# A minibinder for the LexA repressor

The target was the LexA repressor from Clostridia.

Target sequence: MAAYRFTKSNLKETLEIIYAFIVSYVKREGYPPSVREICQGVGIKSTSTVHAHLRRLQDEGKIEYIPGKRRAIMIKDIARESETTLPKEIPLVGTVTAGVPILAEENIDHYLPFPAEYFNSAEYFMLKVRGDSMINAHIMDGDYVIVRRDNMANMNQIIVAMIGNEATVKRLTYRKGHALLQPENPAYEPIPFEDDDCRILGVVDGIFRPKVN

Starting binder sequence: SEEDDRLAAELLEIFKGEVAENLDGLVAAKAAGDDAAIDQFAWDYAMDLAREHIPGPGENPDRLLRMTKRLFREFYEAASEVAEEELARRRARQ

The predicted pose of the binder on its target:
């Protein structure tokens, strides 16, 4: 494997490269590298420089090491626990009320944890789907839609909209300069999205179906 | 409101410049009967211009959406009319 190259030195990047080398080495060999092996592996000529970097990694809580003792580097469980991404806690909203923020505490029934890797830094919430107006988009009665909170949406996205006092899940569509809420079920008619009391609550990014038939 | 009327008029003039810059594509869409492409063009610009010119969407989400829908209608009408007129001109030269 090609050794790392430092073409633009940056302390943060150097510490990350050294840490990644140590983790990779331990995974491959079953024991930690020596300081000299770190020097060779990351392209640092001075062992005193590597010792300084190891002390910085120890100060950050990523490793323990004993200077002067060969192969005495331990990857701390804190660094491995940090690699375990905390769940994204997504609120299930039970009540949607016009004029009240969707994420107000009185609207939230409880939170559900999800693997954080599927979500970005946006705010999310869930709503339980009632009815079958979206079955051709594979959104069924009893599903939970995972909604990225937003007050706007791109055309053809599935959204949660507020019409008067009722939230609904539909596709945002258009017809010759007029926005429409399109059901994904031919038994239902499109709903004009023109009234001043219409709002977008967010974009549906996912579905959680706790049980299948 | 009167402020919203003035803003909508300003943004429509900006959009008409974009129609001119994109005329070939809009004419092609009109010739193909692809009104959805014109809808998409109009919506994208309506949303972008409304977001750019209405401050603080978190405090005024209703105004942002209302303006975007208004601009969308006006932008679609302008783009569709210009594309239709130009398509007719091109067909008359055949």
């Amino acid at each position: 494997m090609a050794a790392y190259r430092f073409t633009k030195s940056n302390l943060k990047e150097t510490l990350e490269i050294i840490y990644a080398f140590i983790v990779s080495y331990v995974k491959r060999e079953g024991y930690p590298p020596s300081v000299r092996e770190i020097c060779q592996g990351v392209g640092i000529k001075s062992t005193s420089t590597v010792h300084a970097h190891l002390r910085r990694l120890q100060d950050e809580g990523k490793i323990e090491y004993i200077p002067g003792k060969r192969r005495a580097i331990m990857i701390k469980d804190i660094a491995r626990e940090s690699e375990t991404t905390l769940p994204k806690e997504i609120p299930l909203v039970g009540t949607v009320t016009a004029g009240v923020p969707i994420l107000a505490e009185e609207n939230i029934d409880h939170y559900l944890p999800f693997p954080a890797e599927y979500f970005n830094s946006a705010e999310y919430f869930m709503l339980k789907v009632r009815g079958d107006s979206m079955i051709n988009a594979h959104i069924m009665d009893g599903d939970y839609v995972i909604v990225r909170r937003d007050n706007m949406a791109n055309m053809n996205q599935i959204i949660v909209a507020m019409i008067g006092n009722e939230a609904t899940v539909k596709r945002l569509t258009y017809r010759k300069g007029h926005a429409l809420l399109q059901p994904e079920n031919p038994a239902y008619e499109p709903i004009p999205f023109e009234d001043d009391d219409c709002r977008i609550l967010g974009v549906v990014d996912g579905i959680f179906r706790p049980k299948v038939n | 409101s009167e402020e919203d009327d003035r803003l909508a008029a300003e943004l429509l003039e900006i959009f008409k410049g974009e129609v001119a810059e994109n005329l070939d594509g809009l004419v092609a869409a009109k010739a193909a009967g692809d009104d959805a492409a014109i809808d998409q063009f109009a919506w994208d610009y309506a949303m972008d211009l409304a977001r750019e010119h209405i401050p603080g969407p978190g405090e005024n989400p209703d105004r942002l959406l209302r303006m975007t829908k208004r601009l969308f209608r006006e932008f679609y009408e302008a783009a569709s009319e210009v594309a239709e007129e130009e398509l007719a001109r091109r067909r008359a030269r055949q």

All structures here are predicted, and every effect on binding reflects how a model scored the interface rather than a measurement.

Step 1. The binder's third helix received two mutations, T to I at position 68 and F to H at position 72. Computed binding went down sharply, so the starting design remained the reference, the best design so far. Binder T68 had rested against target M152, and binder F72 against target M155, Y174, G177 and H178. The variant could not be placed on the target with confidence. A smaller, more polar histidine may suit that partly nonpolar patch poorly, but the isoleucine could also have been responsible.

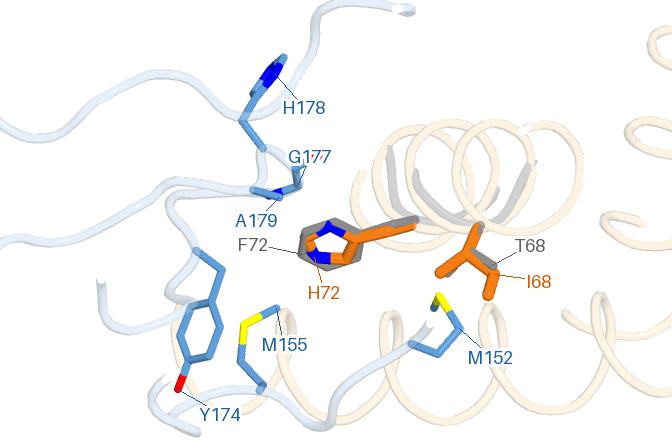
F to H at position 72 and T to I at position 68, overlaid on the earlier pose, with old side chains in gray, new ones in orange and target residues including M152, M155, Y174 and H178 in blue. Here and below, any dashes link polar atoms that lie close in one sampled model; the text counts only contacts that most of the models share.

Step 2. The mutations were A to V at position 36, in helix 2, and R to A at position 73, in helix 3. The modelled interaction got weaker, and neither was kept. Valine lay against target Y174, as alanine had. Binder R73 had leaned on target H178 and formed a salt bridge with target E194, whereas alanine only grazed target G177. Losing the long side chain is a plausible cause, though the mutations were not tested separately.

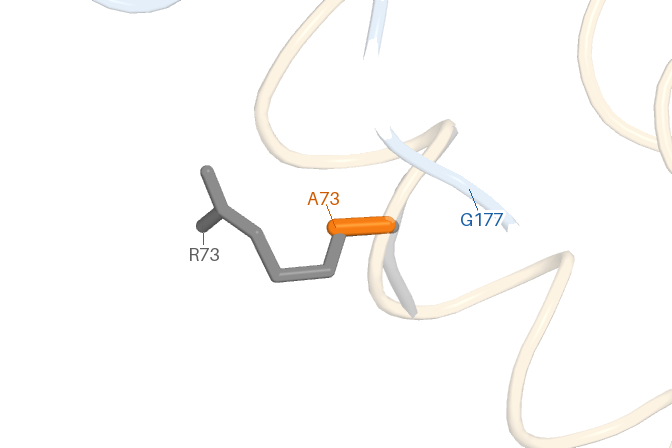
R to A at position 73, with target G177.

Step 3. M to Y at position 47, in helix 2, came with P to G at position 57, in a loop. The pair was predicted to be damaging and was dropped. Tyrosine kept the methionine's contact with target M152, while glycine lost the proline's faint touch on target N151. These small differences explain little, although a bulky ring or a more flexible loop might have contributed.

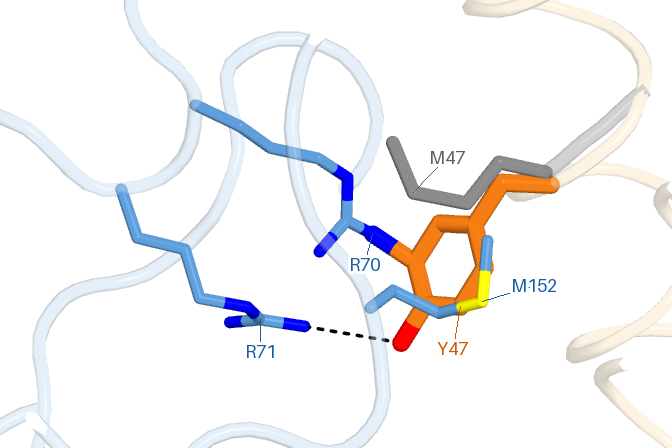
M to Y at position 47, with target R70, R71 and M152.

Step 4. Helix 3 received a single mutation, L to Y at position 65. Predicted binding was greatly reduced, and the leucine stayed. It had nestled among target M152, F193, R199 and I200. Tyrosine touched target F193 and C198 and hydrogen-bonded to the F193 backbone, but gave up the other partners, and binder K69 lost its hold on F193. This largely hydrophobic site apparently suits a compact aliphatic side chain better than a long ring with a polar tip.

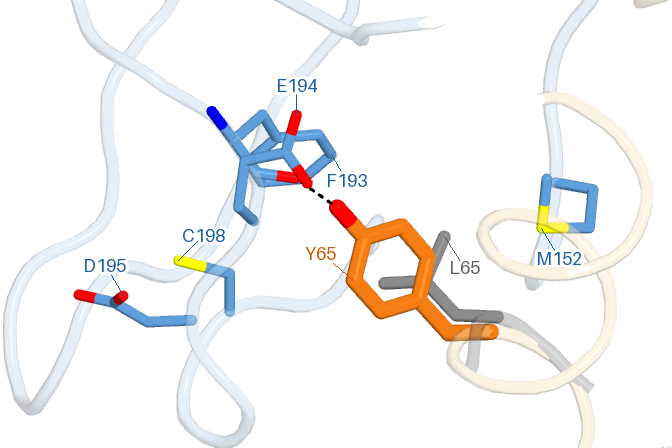
L to Y at position 65, with target M152, F193, E194, D195 and C198.

Step 5. A to L at position 36 was combined with R to P at position 73. The variant was inferior by the score and was set aside. Leucine only brushed target Y174, and proline lost the arginine's contacts with target H178 and E194. New hydrogen bonds from binder P61 and K69, to target N151 and C198 respectively, did not compensate. As in step 2, position 73 had lost its reach, and proline may also have strained the helix.

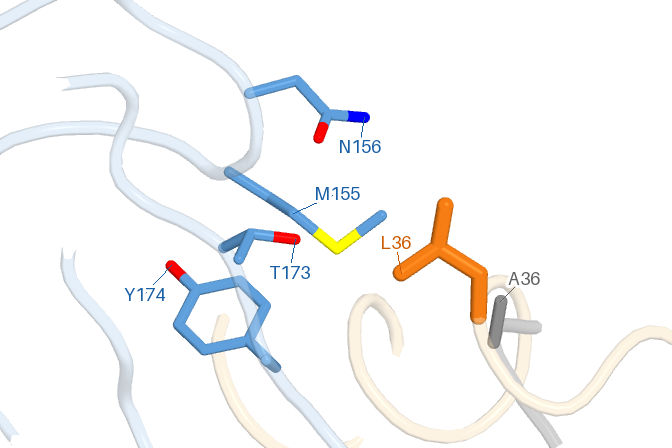
A to L at position 36, with target M155, N156, T173 and Y174.

Step 6. The mutations were A to D at position 36 and K to L at position 69, in helix 3. Computed binding went up, and this variant became the reference. Aspartate still lay against target Y174. Binder K69 had hydrogen-bonded to the backbone of target F193 and D195, whereas leucine made only light contact with target A179, F193 and E194. Binder R66 now bonded to the D195 backbone. Leucine may be a better neighbor for the F193 ring, but the contacts do not clearly explain the gain or assign it to either mutation.

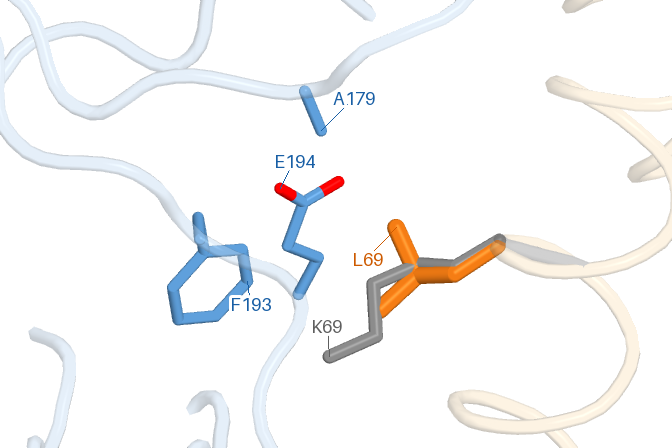
K to L at position 69, with target A179, F193 and E194.

Step 7. In helix 1, the mutation was A to P at position 28. Predicted binding was essentially unchanged, and the reference stood. Alanine had touched target Y4, while proline had no consistent partner. That contact, outside the main site, seemed dispensable.

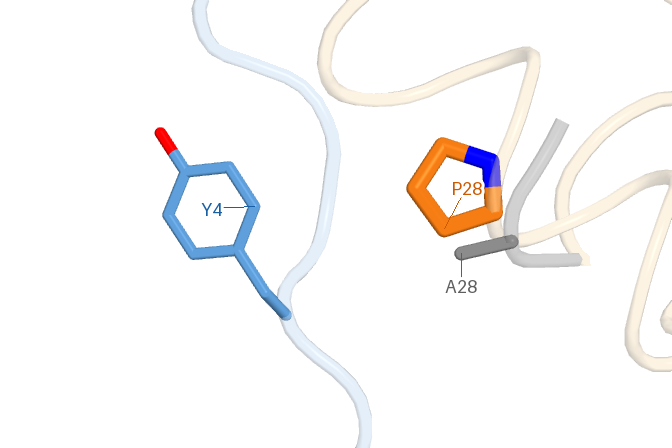
A to P at position 28, with target Y4.

Step 8. D to K at position 44 reversed a charge on helix 2. It was predicted to be tolerated, with no clear gain, and was not kept. Neither side chain engaged the target consistently, which probably explains why the charge mattered so little.

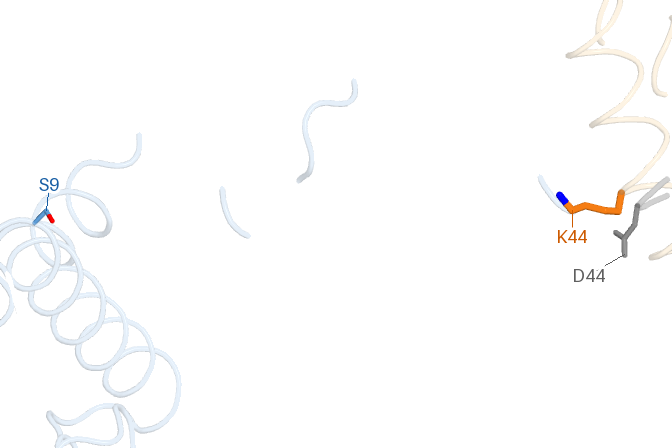
D to K at position 44, with target S9.

Step 9. The mutation was M to K at position 47. The modelled interaction got stronger, giving a new reference. Lysine preserved the contact with target M152 and added a hydrogen bond to target N154. Meanwhile, binder L65 exchanged its contact with target M152 for one with C198. Lysine seems well matched here because its carbon chain can lie against methionine while its amine reaches a polar partner. The tyrosine in step 3 had made no such bond.

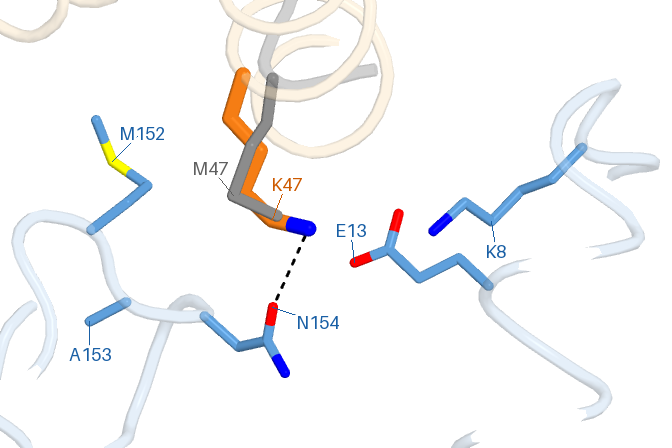
M to K at position 47, with target K8, E13, M152, A153 and N154.

Step 10. W to M at position 43, in helix 2, was paired with L to Y at position 64, in helix 3. Computed binding went down steeply, and both were discarded. Binder W43 had covered target M152, M155 and L172 and hydrogen-bonded to the backbone of target A153. Methionine reached only target Y174. Tyrosine at 64 retained the leucine's contact with target M152, but binder K47 lost its own. The missing indole, which offers both a broad nonpolar face and a hydrogen-bond donor, is the likelier cause, though it was not isolated.

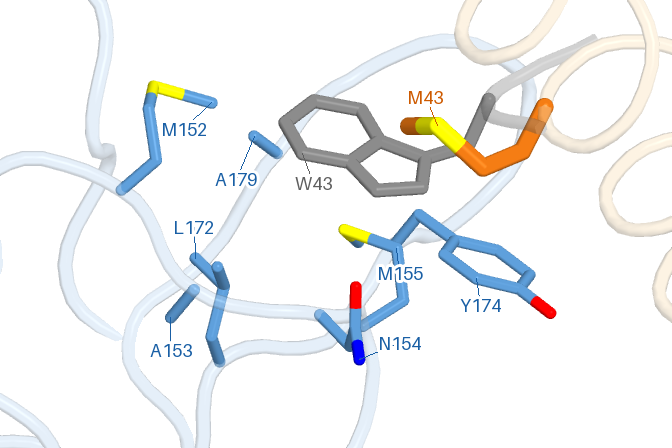
W to M at position 43, with target residues including M152, A153, M155, L172 and Y174.

Step 11. Helix 3 received D to F at position 62 and Y to D at position 76. The combination was predicted to be severely damaging, and the reference stayed. Phenylalanine lay against target D197, C198 and R199 but could not replace the aspartate's salt bridge to R199. Binder Y76 had rested on target K176 and G177, and the shorter aspartate reached only G177. Binder N-terminal to these sites, D39 also lost its hydrogen bond to the target G177 backbone. Either the lost charge pair or the lost ring could have been costly.

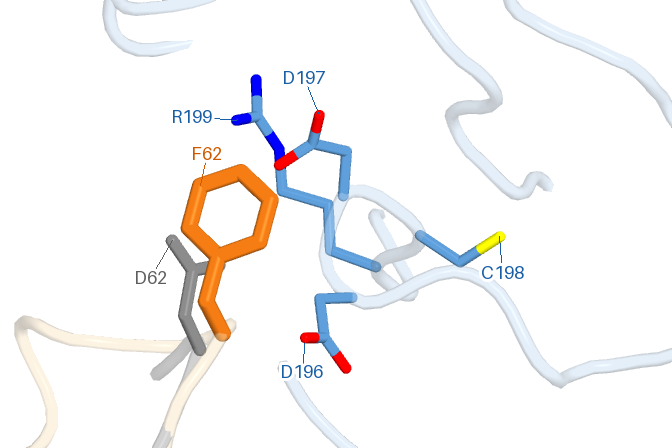
D to F at position 62, with target D196, D197, C198 and R199.

Step 12. Helix 2 received D to N at position 39 and Y to R at position 45. Predicted binding was improved, and both passed into the new reference. Asparagine kept the contact with target Y174 and the hydrogen bond to the G177 backbone, but no longer engaged target K176. Binder D36 gained a hydrogen bond to target Y174, binder R73 gained a backbone-to-backbone bond with target G177, and binder L65 returned to target M152. Position 45 had no lasting target contact with either residue. A neutral amide may have helped the binder settle against this loop, although an indirect effect of the arginine remains possible.

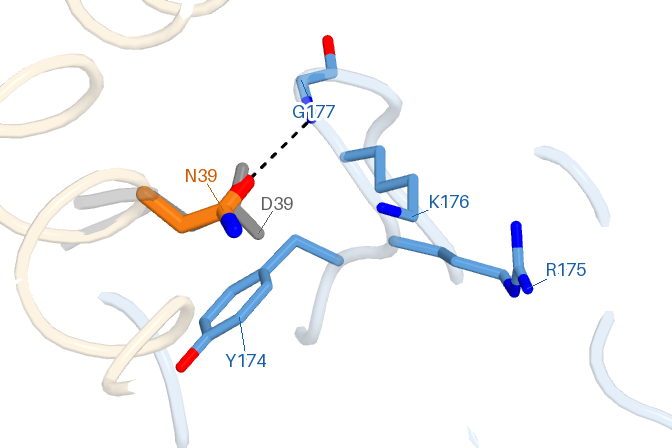
D to N at position 39, with target Y174, R175, K176 and G177.

Step 13. F to W at position 41, in helix 2, came with R to Q at position 73. Computed binding held about level, and neither was adopted. Position 41 stayed out of contact. Glutamine lost the salt bridge to target E194 but kept the contact with target H178 and the backbone bond with target G177. Read alongside steps 2 and 5, this suggests that reaching H178 matters more than carrying a positive charge.

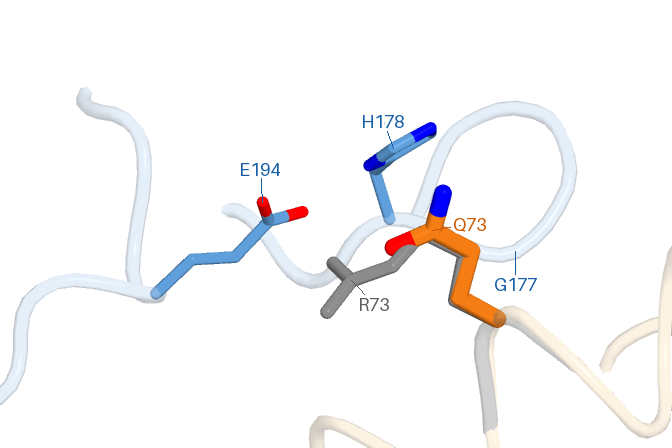
R to Q at position 73, with target G177, H178 and E194.

Step 14. The mutations were L to F at position 26, in helix 1, and F to L at position 72. The modelled interaction got weaker, so the reference was retained. Binder F26 found a new contact with target F6. Leucine at 72 touched target G177, H178 and A179 but missed M155 and Y174, and binder D36 lost its hydrogen bond to Y174. Together with step 1, this points to a preference for the full phenyl ring, although both steps included a second mutation.

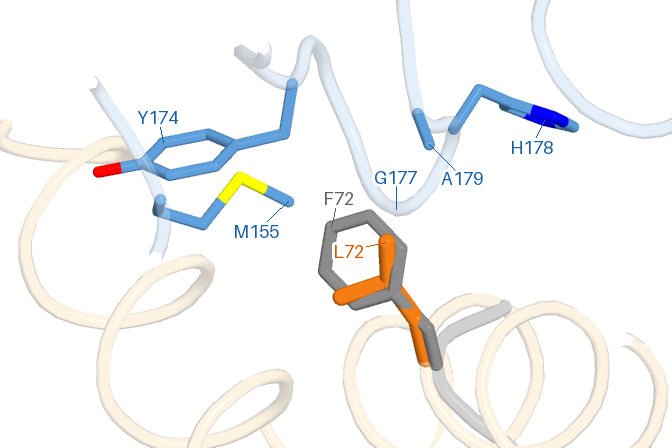
F to L at position 72, with target M155, Y174, G177, H178 and A179.

Step 15. In helix 1, the mutation was E to L at position 18. Predicted binding was about the same, and glutamate stayed. Neither residue made a stable target contact, so the added hydrophobic surface apparently had nothing to cover.

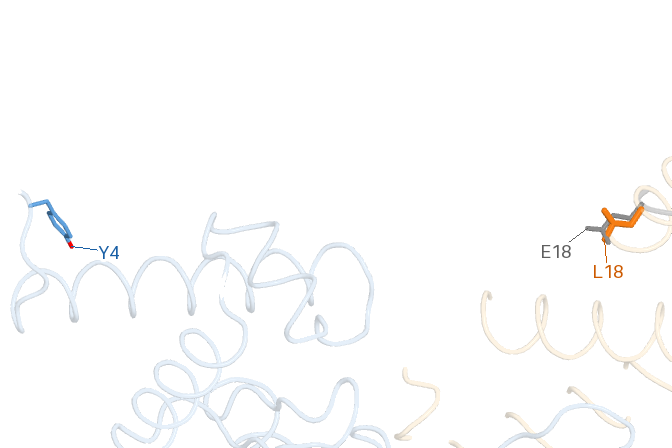
E to L at position 18, with target Y4.

Step 16. The mutation was E to D at position 18. The variant was roughly equal by the score and was not kept. The shorter acid also stayed clear of the target, consistent with a position that contributes little to the interface.

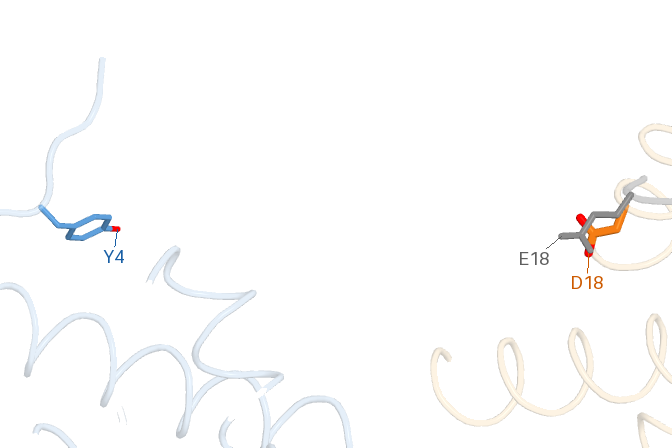
E to D at position 18, with target Y4.

Step 17. R to K at position 45 exchanged one basic residue for another. It was predicted to be tolerated, without benefit, and arginine remained. Neither side chain held a target contact, so the shape of the charged group probably mattered little.

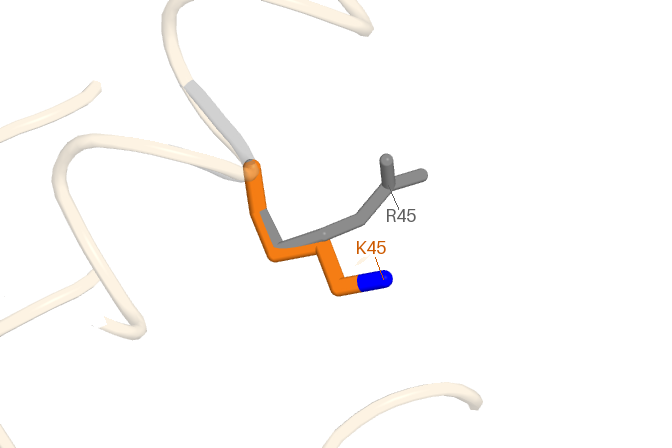
R to K at position 45, with no target residue near enough to be drawn.

Step 18. Helix 2 received D to E at position 44 and D to N at position 48. Computed binding hardly moved, and the reference stood. Neither aspartate had engaged the target. Glutamate just reached target N154, asparagine found no steady partner, and binder W43 lost contact with target L172. These shifts were apparently minor or offset one another.

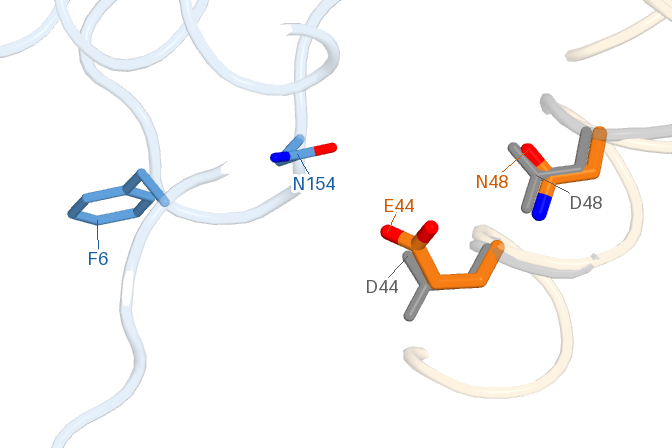
D to E at position 44 and D to N at position 48, with target F6 and N154.

The best design overall came from step 12. It carried A to D at position 36, D to N at position 39, Y to R at position 45, M to K at position 47 and K to L at position 69. Its predicted binding was greatly improved over the start, and its interface was modelled with confidence.

Final binder sequence: SEEDDRLAAELLEIFKGEVAENLDGLVAAKAAGDDDAINQFAWDRAKDLAREHIPGPGENPDRLLRMTLRLFREFYEAASEVAEEELARRRARQ

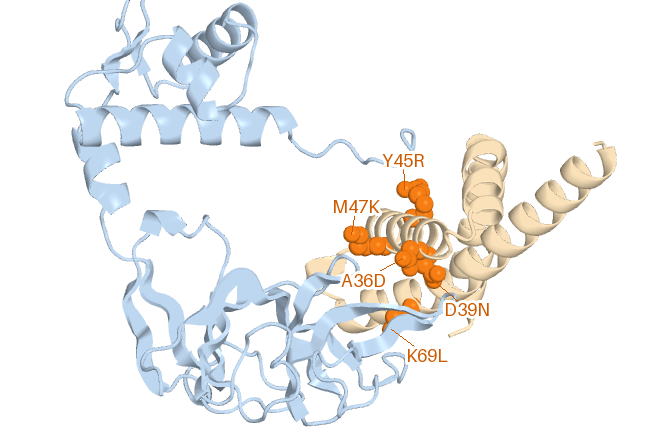
The whole final complex, with the target in pale blue, the binder in pale orange and side chains that differ from the start as orange spheres.

For this target, the predictions favor a nonpolar core on binder helices 2 and 3. That means tryptophan at 43 over target M152, M155 and L172, leucine at 65 among target M152, F193 and I200, and phenylalanine at 72 against target M155, Y174 and H178. Binder L64 and T68 add cover for target M152, and binder L69 meets target F193.

Around that core, the favored side chains each have a specific partner: lysine at 47 for target N154, aspartate at 36 for target Y174, asparagine at 39 for the target G177 backbone, aspartate at 62 for target R199, and tyrosine at 76 for target K176 and G177. Position 73 appears to need enough length to reach target H178, which arginine and glutamine both provide.

The predictions argue against tyrosine at 65, smaller residues at 43 or 72, alanine or proline at 73, and losing D62 and Y76 together. The substitutions tried at 18, 28, 41, 44 and 48 offered no gain. Only the lessons for lysine at 47 and leucine at 65 rest on single mutations that shifted predicted binding; the other preferences are inferred from paired changes and modelled contacts.